Side-chain replacements in a minibinder against a Clostridium N-acetyltransferase

The target is an N-acetyltransferase from Clostridium.

Target sequence: MIGFDIRNVQTEDYKAIQKLNSKLNNTKLKEIKGDKNCIAYAAQLNDDVIGYAIFHISNENDYKGKIDIDDIFVEEMYRGLGVGHQLMIEVEKAAKDHKANYITKSDDNFDEEGGDFLIREGFNYNIERGFEAKVS

Starting binder sequence: MDLIEQIEDIEDKEEQIEKALELLGKVKFKNEKLALFYIKNVARQIQKKFPDVDKDKFIEEAKEIVKKSN

Structure prediction before any mutation:
């Protein structure tokens, strides 16, 4: 099986990530570098970035930690090959490392394929709070 | 309290379906795509507990209820 690797996003990846999703603005990309609670992973196949995840650790209240996914994206031609699942494995690992109890994602910019992916990854959809998964 | 949480402990199949449809009629959805997505998710949770439930029938009934209330 041709392998891909998950790694931290580097500044050199920003153009490739914006090509994958033109809605990502420079402000969001600057958060990756400038906000210590912002973590970003890239999925790399050979020399190409084929997917990414950007998320924030929310720990302003100690009683209930969470990770909030800003974006998780896989290039269309590489969907169905487990790239999104491997990105989510790393997000879940980060959630455990930061003692978050939940992973969330807003239903802003909803599409059915993205929603179906989140359901398959163990998220539930709450009408008021969006997508939520309990960290096990 | 989330709709799924309100219905998950109902042990009677017909009662759970009736309650789910009632609650769906009270939800204000942002758009039709999210409404359909949510309805399908509720249907899947009901069938998970009661495997003999006709999921497609539930979805169509729920769509009509939501259409009338939104």
């Amino acid at each position: 099986m041709i392998g891909f690797d998950i790694r931290n996003v580097q500044t050199e990846d920003y153009k490739a990530i914006q090509k994958l999703n033109s809605k990502l603005n420079n402000t969001k990309l600057k958060e990756i570098k400038g906000d210590k609670n912002c973590i970003a992973y890239a999925a790399q196949l050979n020399d190409d970035v084929i997917g990414y995840a950007i998320f924030h650790i929310s720990n302003e209240n100690d009683y209930k930690g969470k990770i909030d996914i800003d974006d998780i994206f896989v290039e269309e031609m590489y969907r169905g090959l487990g790239v999104g699942h491997q990105l989510m494995i790393e997000v879940e690992k980060a959630a455990k490392d930061h003692k978050a109890n939940y992973i969330t994602k807003s239903d802003d910019n909803f599409d059915e394929e993205g929603g179906d992916f989140l359901i398959r990854e163990g998220f539930n959809y709450n009408i008021e709070r969006g997508f939520e998964a309990k960290v096990s | 309290m989330d709709l799924i949480e309100q219905i998950e402990d109902i042990e009677d199949k017909e009662e759970q379906i009736e309650k789910a449809l009632e609650l769906l009629g009270k939800v204000k959805f942002k758009n039709e795509k999210l409404a359909l997505f949510y309805i399908k998710n509720v249907a899947r949770q009901i069938q998970k507990k009661f495997p003999d439930v006709d999921k497609d029938k539930f979805i169509e009934e729920a769509k009509e209820i939501v259409k009338k209330s939104n």

All structures and binding outcomes described here are computed, not measured, and may be mistaken.

The first variant combines the binder replacements K30L and L34I and ranks lower than the starting sequence, which remains the parent. In the parent, loop residue K30 forms salt bridges with target D107 and D108, and L34 in helix 3 rests against target D107, F110 and Y125. The variant cannot be placed reliably on the target. Leucine cannot pair with the acidic residues, a plausible cost, but the two replacements are not separated.

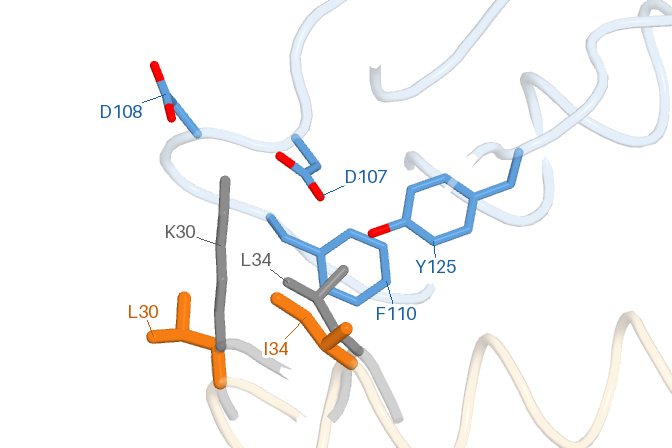
K30L and L34I near target D107, D108, F110 and Y125, with old side chains gray, new ones orange and target residues blue. These views use one predicted model apiece and draw its polar contacts as dashes; the text follows the consensus of the predictions, so the two can differ.

F37M alone also ranks lower. Binder F37, in helix 3, lies against a largely nonpolar target patch formed by F110, G115, D116, I119, Y125 and F131. With methionine the binding mode is uncertain, suggesting that in this particular sequence a flexible side chain does not stand in for the ring.

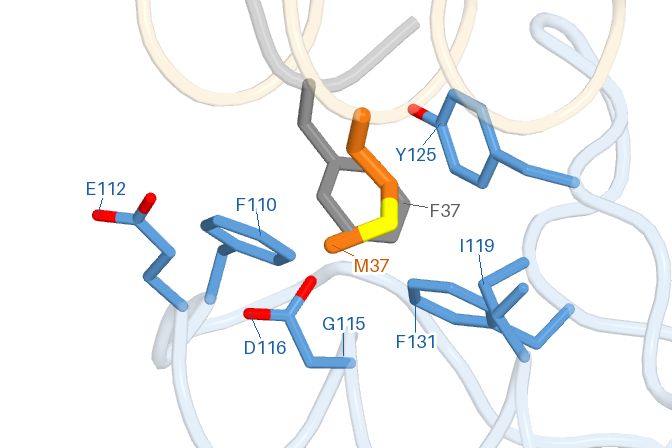
F37M with target F110, G115, I119, Y125 and F131.

Pairing V27W with F37H gives a lower rank and no dependable model of the complex. Tryptophan is much bulkier than the loop valine that touches target I127, and histidine brings polar atoms to the patch under binder F37. Either could be responsible.

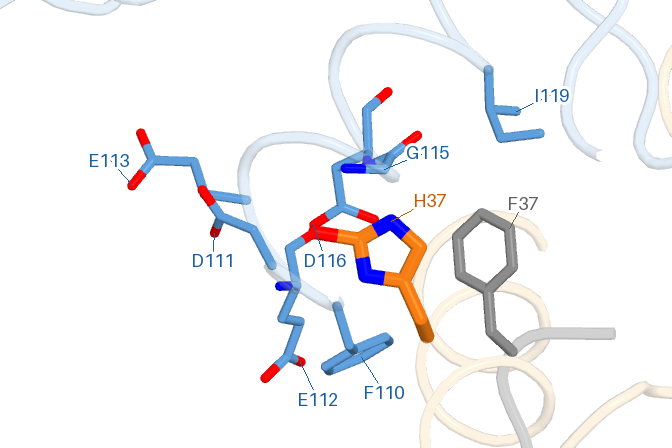
F37H with target F110, G115, D116 and I119.

The variant carrying F37S, Y38F and N41Y ranks far lower. In helix 3 of the parent sequence, Y38 leans on target Y125, while N41 only grazes target I119 and Y125. The variant's contacts cannot be read with confidence. Serine would leave much of the nonpolar patch uncovered, though the other replacements may contribute.

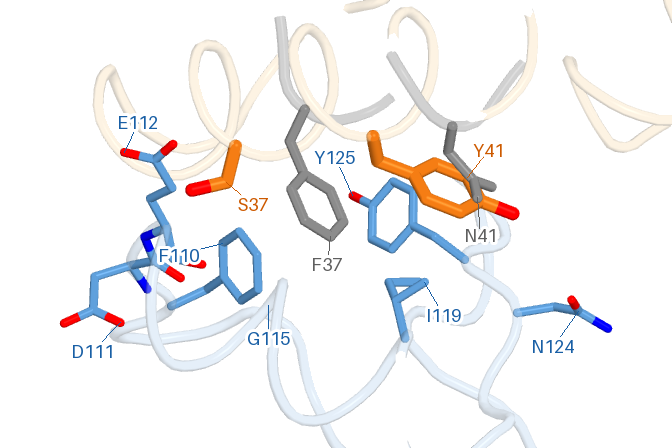
F37S and N41Y with target F110, I119, N124 and Y125.

F37N by itself ranks far lower, again without a well-defined complex. The drop is larger than with methionine, which suggests that a short polar amide is a poor partner for the target's aromatic and aliphatic groups here.

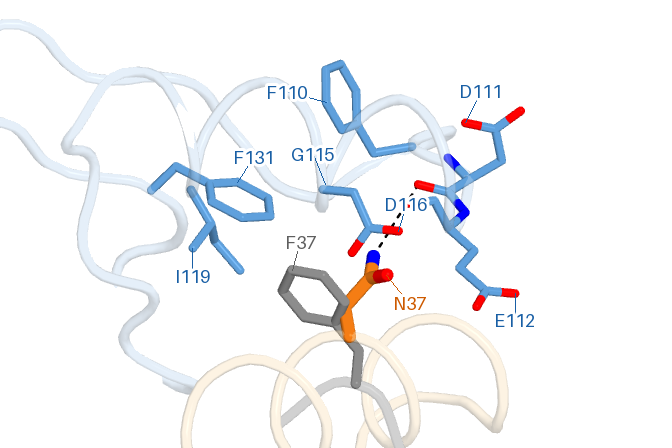
F37N with target F110, G115, I119 and F131.

With L34S, the design ranks higher and becomes the parent sequence. Serine gives up the leucine's packing against target D107, F110 and Y125 and instead hydrogen bonds to Y125. Nearby, binder K33 trades packing against target F110 for a hydrogen bond to its backbone, and binder L36 and F37 reach target E112. Binder V27 and K30 lose their packing with target I127 and D107, respectively. The small hydroxyl side chain appears to let helix 3 settle differently.

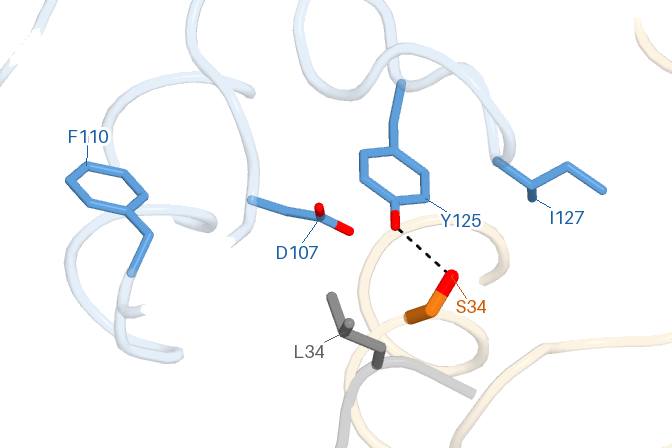
L34S with target D107, F110, Y125 and I127.

On this background, F37M together with N41S ranks far higher, and both are carried forward. M37 keeps the ring's contacts with target E112, G115, Y125 and F131 and exchanges D107 for F110. Where N41 lay against target N124 and Y125, S41 hydrogen bonds to the Y125 backbone while still touching that residue. Binder K33 regains packing with target F110, and binder S34 adds packing with Y125. Since F37M alone ranked lower earlier, methionine's value may depend on the neighboring serines, or S41 may supply the gain.

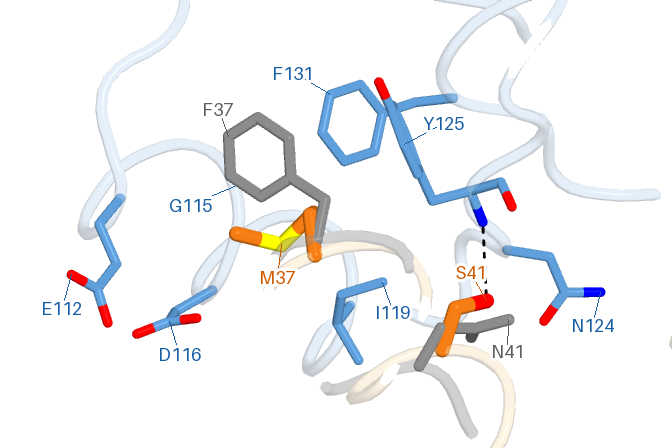
F37M and N41S with target E112, G115, N124, Y125 and F131.

K63R leaves the rank essentially unchanged and is not retained. Neither side chain at this helix 4 position makes lasting contact with the target, and the positive charge is conserved.

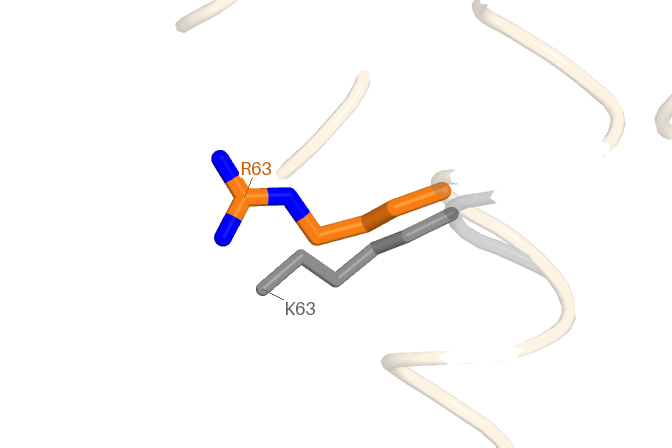
K63R, with no target residue close enough to be drawn.

The combination of K30E, Y38G and K40I ranks far lower. In the parent sequence, K30 forms a salt bridge with target D107, Y38 covers target Y125 and I127, and K40 pairs with target E112 and D116. No reliable arrangement emerges for the variant. Charge reversal beside an aspartate, a glycine within the helix and loss of the K40 charge are all plausible causes.

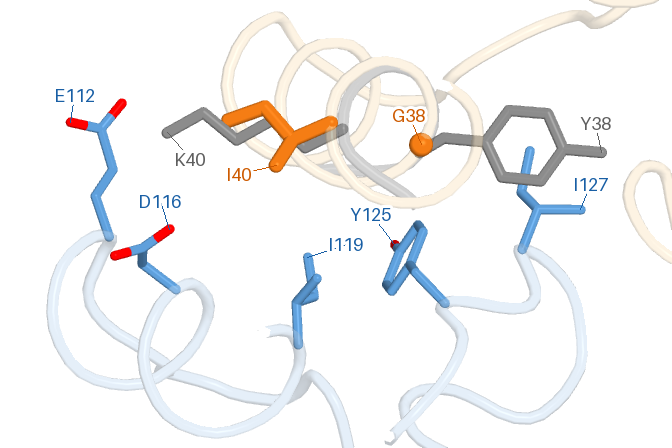
Y38G and K40I with target E112, D116, Y125 and I127.

K33R ranks about level with the parent sequence, so lysine stays. Arginine makes the same backbone hydrogen bond and packing contact with target F110, so either long basic side chain seems to serve.

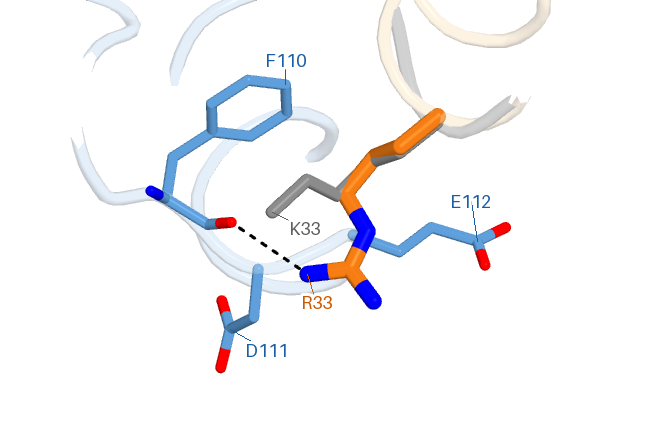
K33R with target F110, D111 and E112.

A lower rank follows from F29L with Q45E. Leucine in the binder loop still touches target I127, as the phenylalanine did. In helix 3, however, the hydrogen bond from Q45 to target N124 fades to a marginal contact with glutamate. That loss may matter, although the smaller side chain at 29 could also contribute.

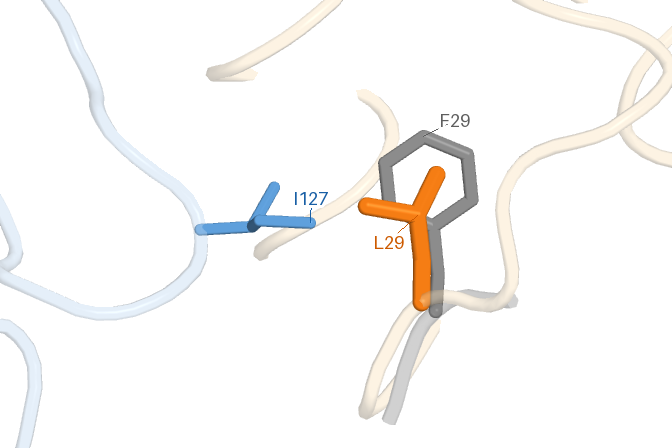
F29L with target I127.

D2H, K40L and R44Y together rank lower. Binder position 2 only brushes target N126 before and after. L40 loses the salt bridges to target E112 and D116 and scarcely reaches D116 and I119. Y44 lies against target I119 and R120 but lacks the arginine's hydrogen bond to the I119 backbone. The added nonpolar contact probably fails to offset these polar losses.

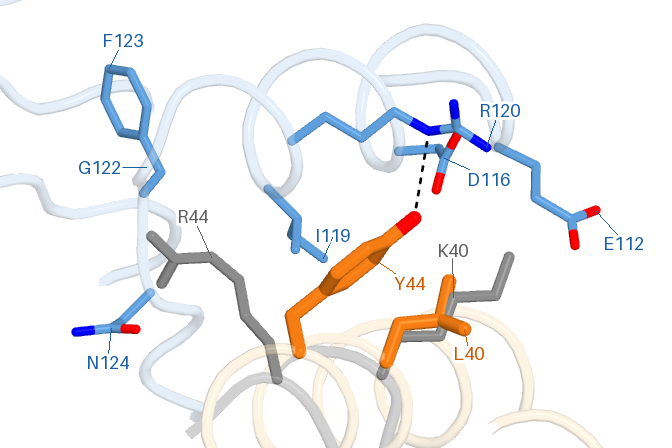
K40L and R44Y with target E112, D116, I119 and R120.

The variant with K30Y, L36R and Q45D ranks far lower. Y30 has no persistent target contact in place of the salt bridge to D107, and D45 loses the hydrogen bond to target N124. R36 turns the leucine's packing against target E112 into a salt bridge. This new charge pair does not rescue the combination, and its individual effect is unknown.

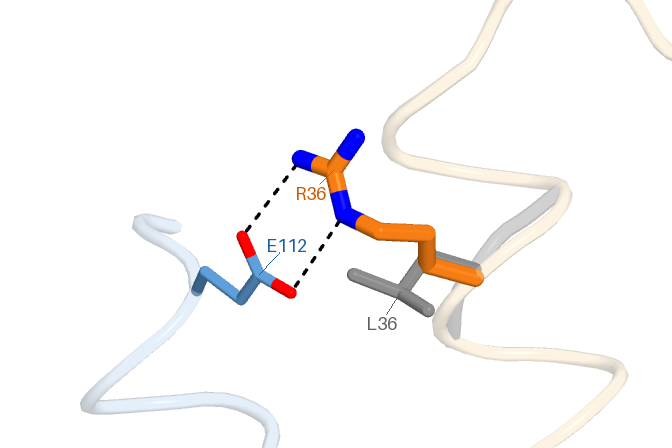
L36R with target E112.

Combining V27I, K48D and N70Q gives a higher rank and a new parent sequence. Isoleucine, like valine, only skims target I127, and binder positions 48 and 70 make no sustained target contact before or after. Binder R44 gains a hydrogen bond to the backbone of target F123, which may help. The replaced residues' own contacts do not explain the result, and none can be credited individually.

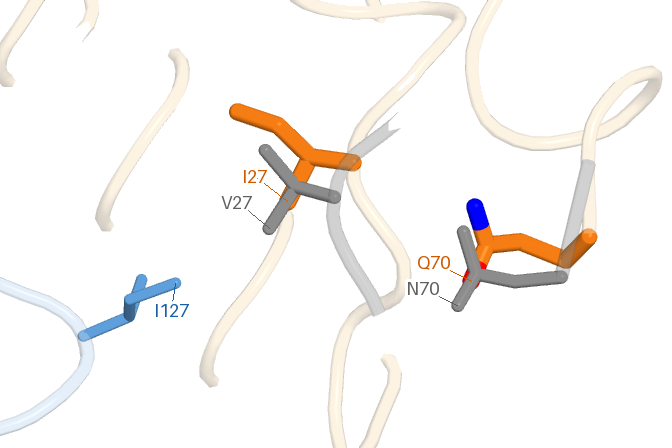
V27I and N70Q, with target I127.

E11D makes no appreciable difference to the rank and is set aside. It shortens an acidic loop side chain that has no stable target contact in either form.

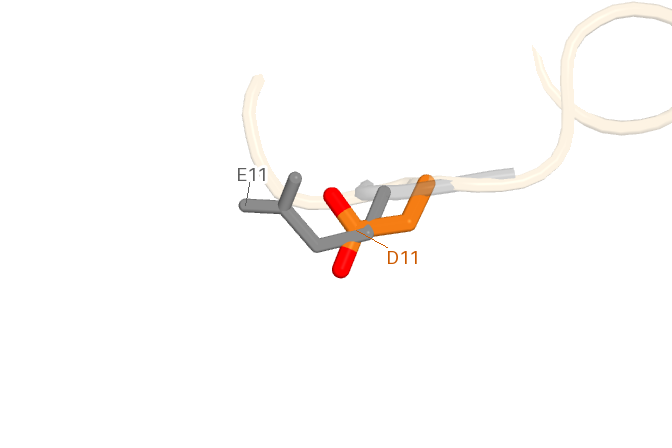
E11D, with no target residue near enough to be drawn.

Q47N ranks much the same as the parent sequence and is not adopted. Although this position is in helix 3, neither amide engages the target consistently.

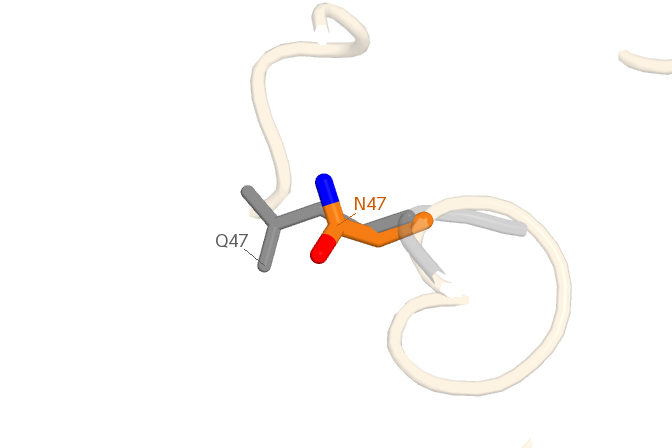
Q47N, with no target residue in drawing range.

The best design overall carries V27I, L34S, F37M, N41S, K48D and N70Q. It ranks far higher than the starting sequence, and its interface is predicted with confidence.

Final binder sequence: MDLIEQIEDIEDKEEQIEKALELLGKIKFKNEKSALMYIKSVARQIQDKFPDVDKDKFIEEAKEIVKKSQ

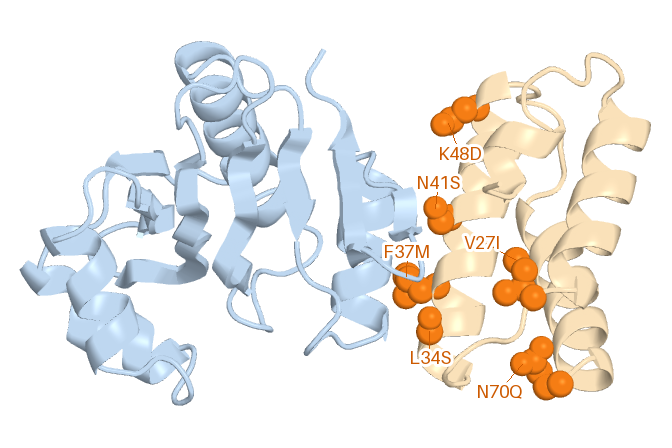
The final complex, with the target pale blue, the binder pale orange and side chains that differ from the start as orange spheres.

The predictions favor a binder whose helix 3 carries the interface, with a nonpolar side chain at position 37 against target F110, G115, Y125 and F131. Methionine suits this site in the company of S34 and S41, whose small hydroxyl side chains hydrogen bond to target Y125, whereas phenylalanine ranks higher in the starting sequence. Binder Y38 and F29 add aromatic cover over target I127, Y38 also meets Y125, and binder L36 rests against target E112.

Around this center, the models favor long basic side chains on the binder: K30 for target D107, K40 for target E112 and D116, lysine or arginine at 33 for the target F110 backbone, and R44 for target N124 and the I119 and F123 backbones. Binder Q45 places a neutral amide beside target N124. The predictions argue against polar residues at 37, loss of positive charge at 30 or 40, and acidic residues at 45, although apart from F37N this evidence comes from combined replacements. Conservative replacements away from the interface, at binder positions 11, 47 and 63, have little predicted effect.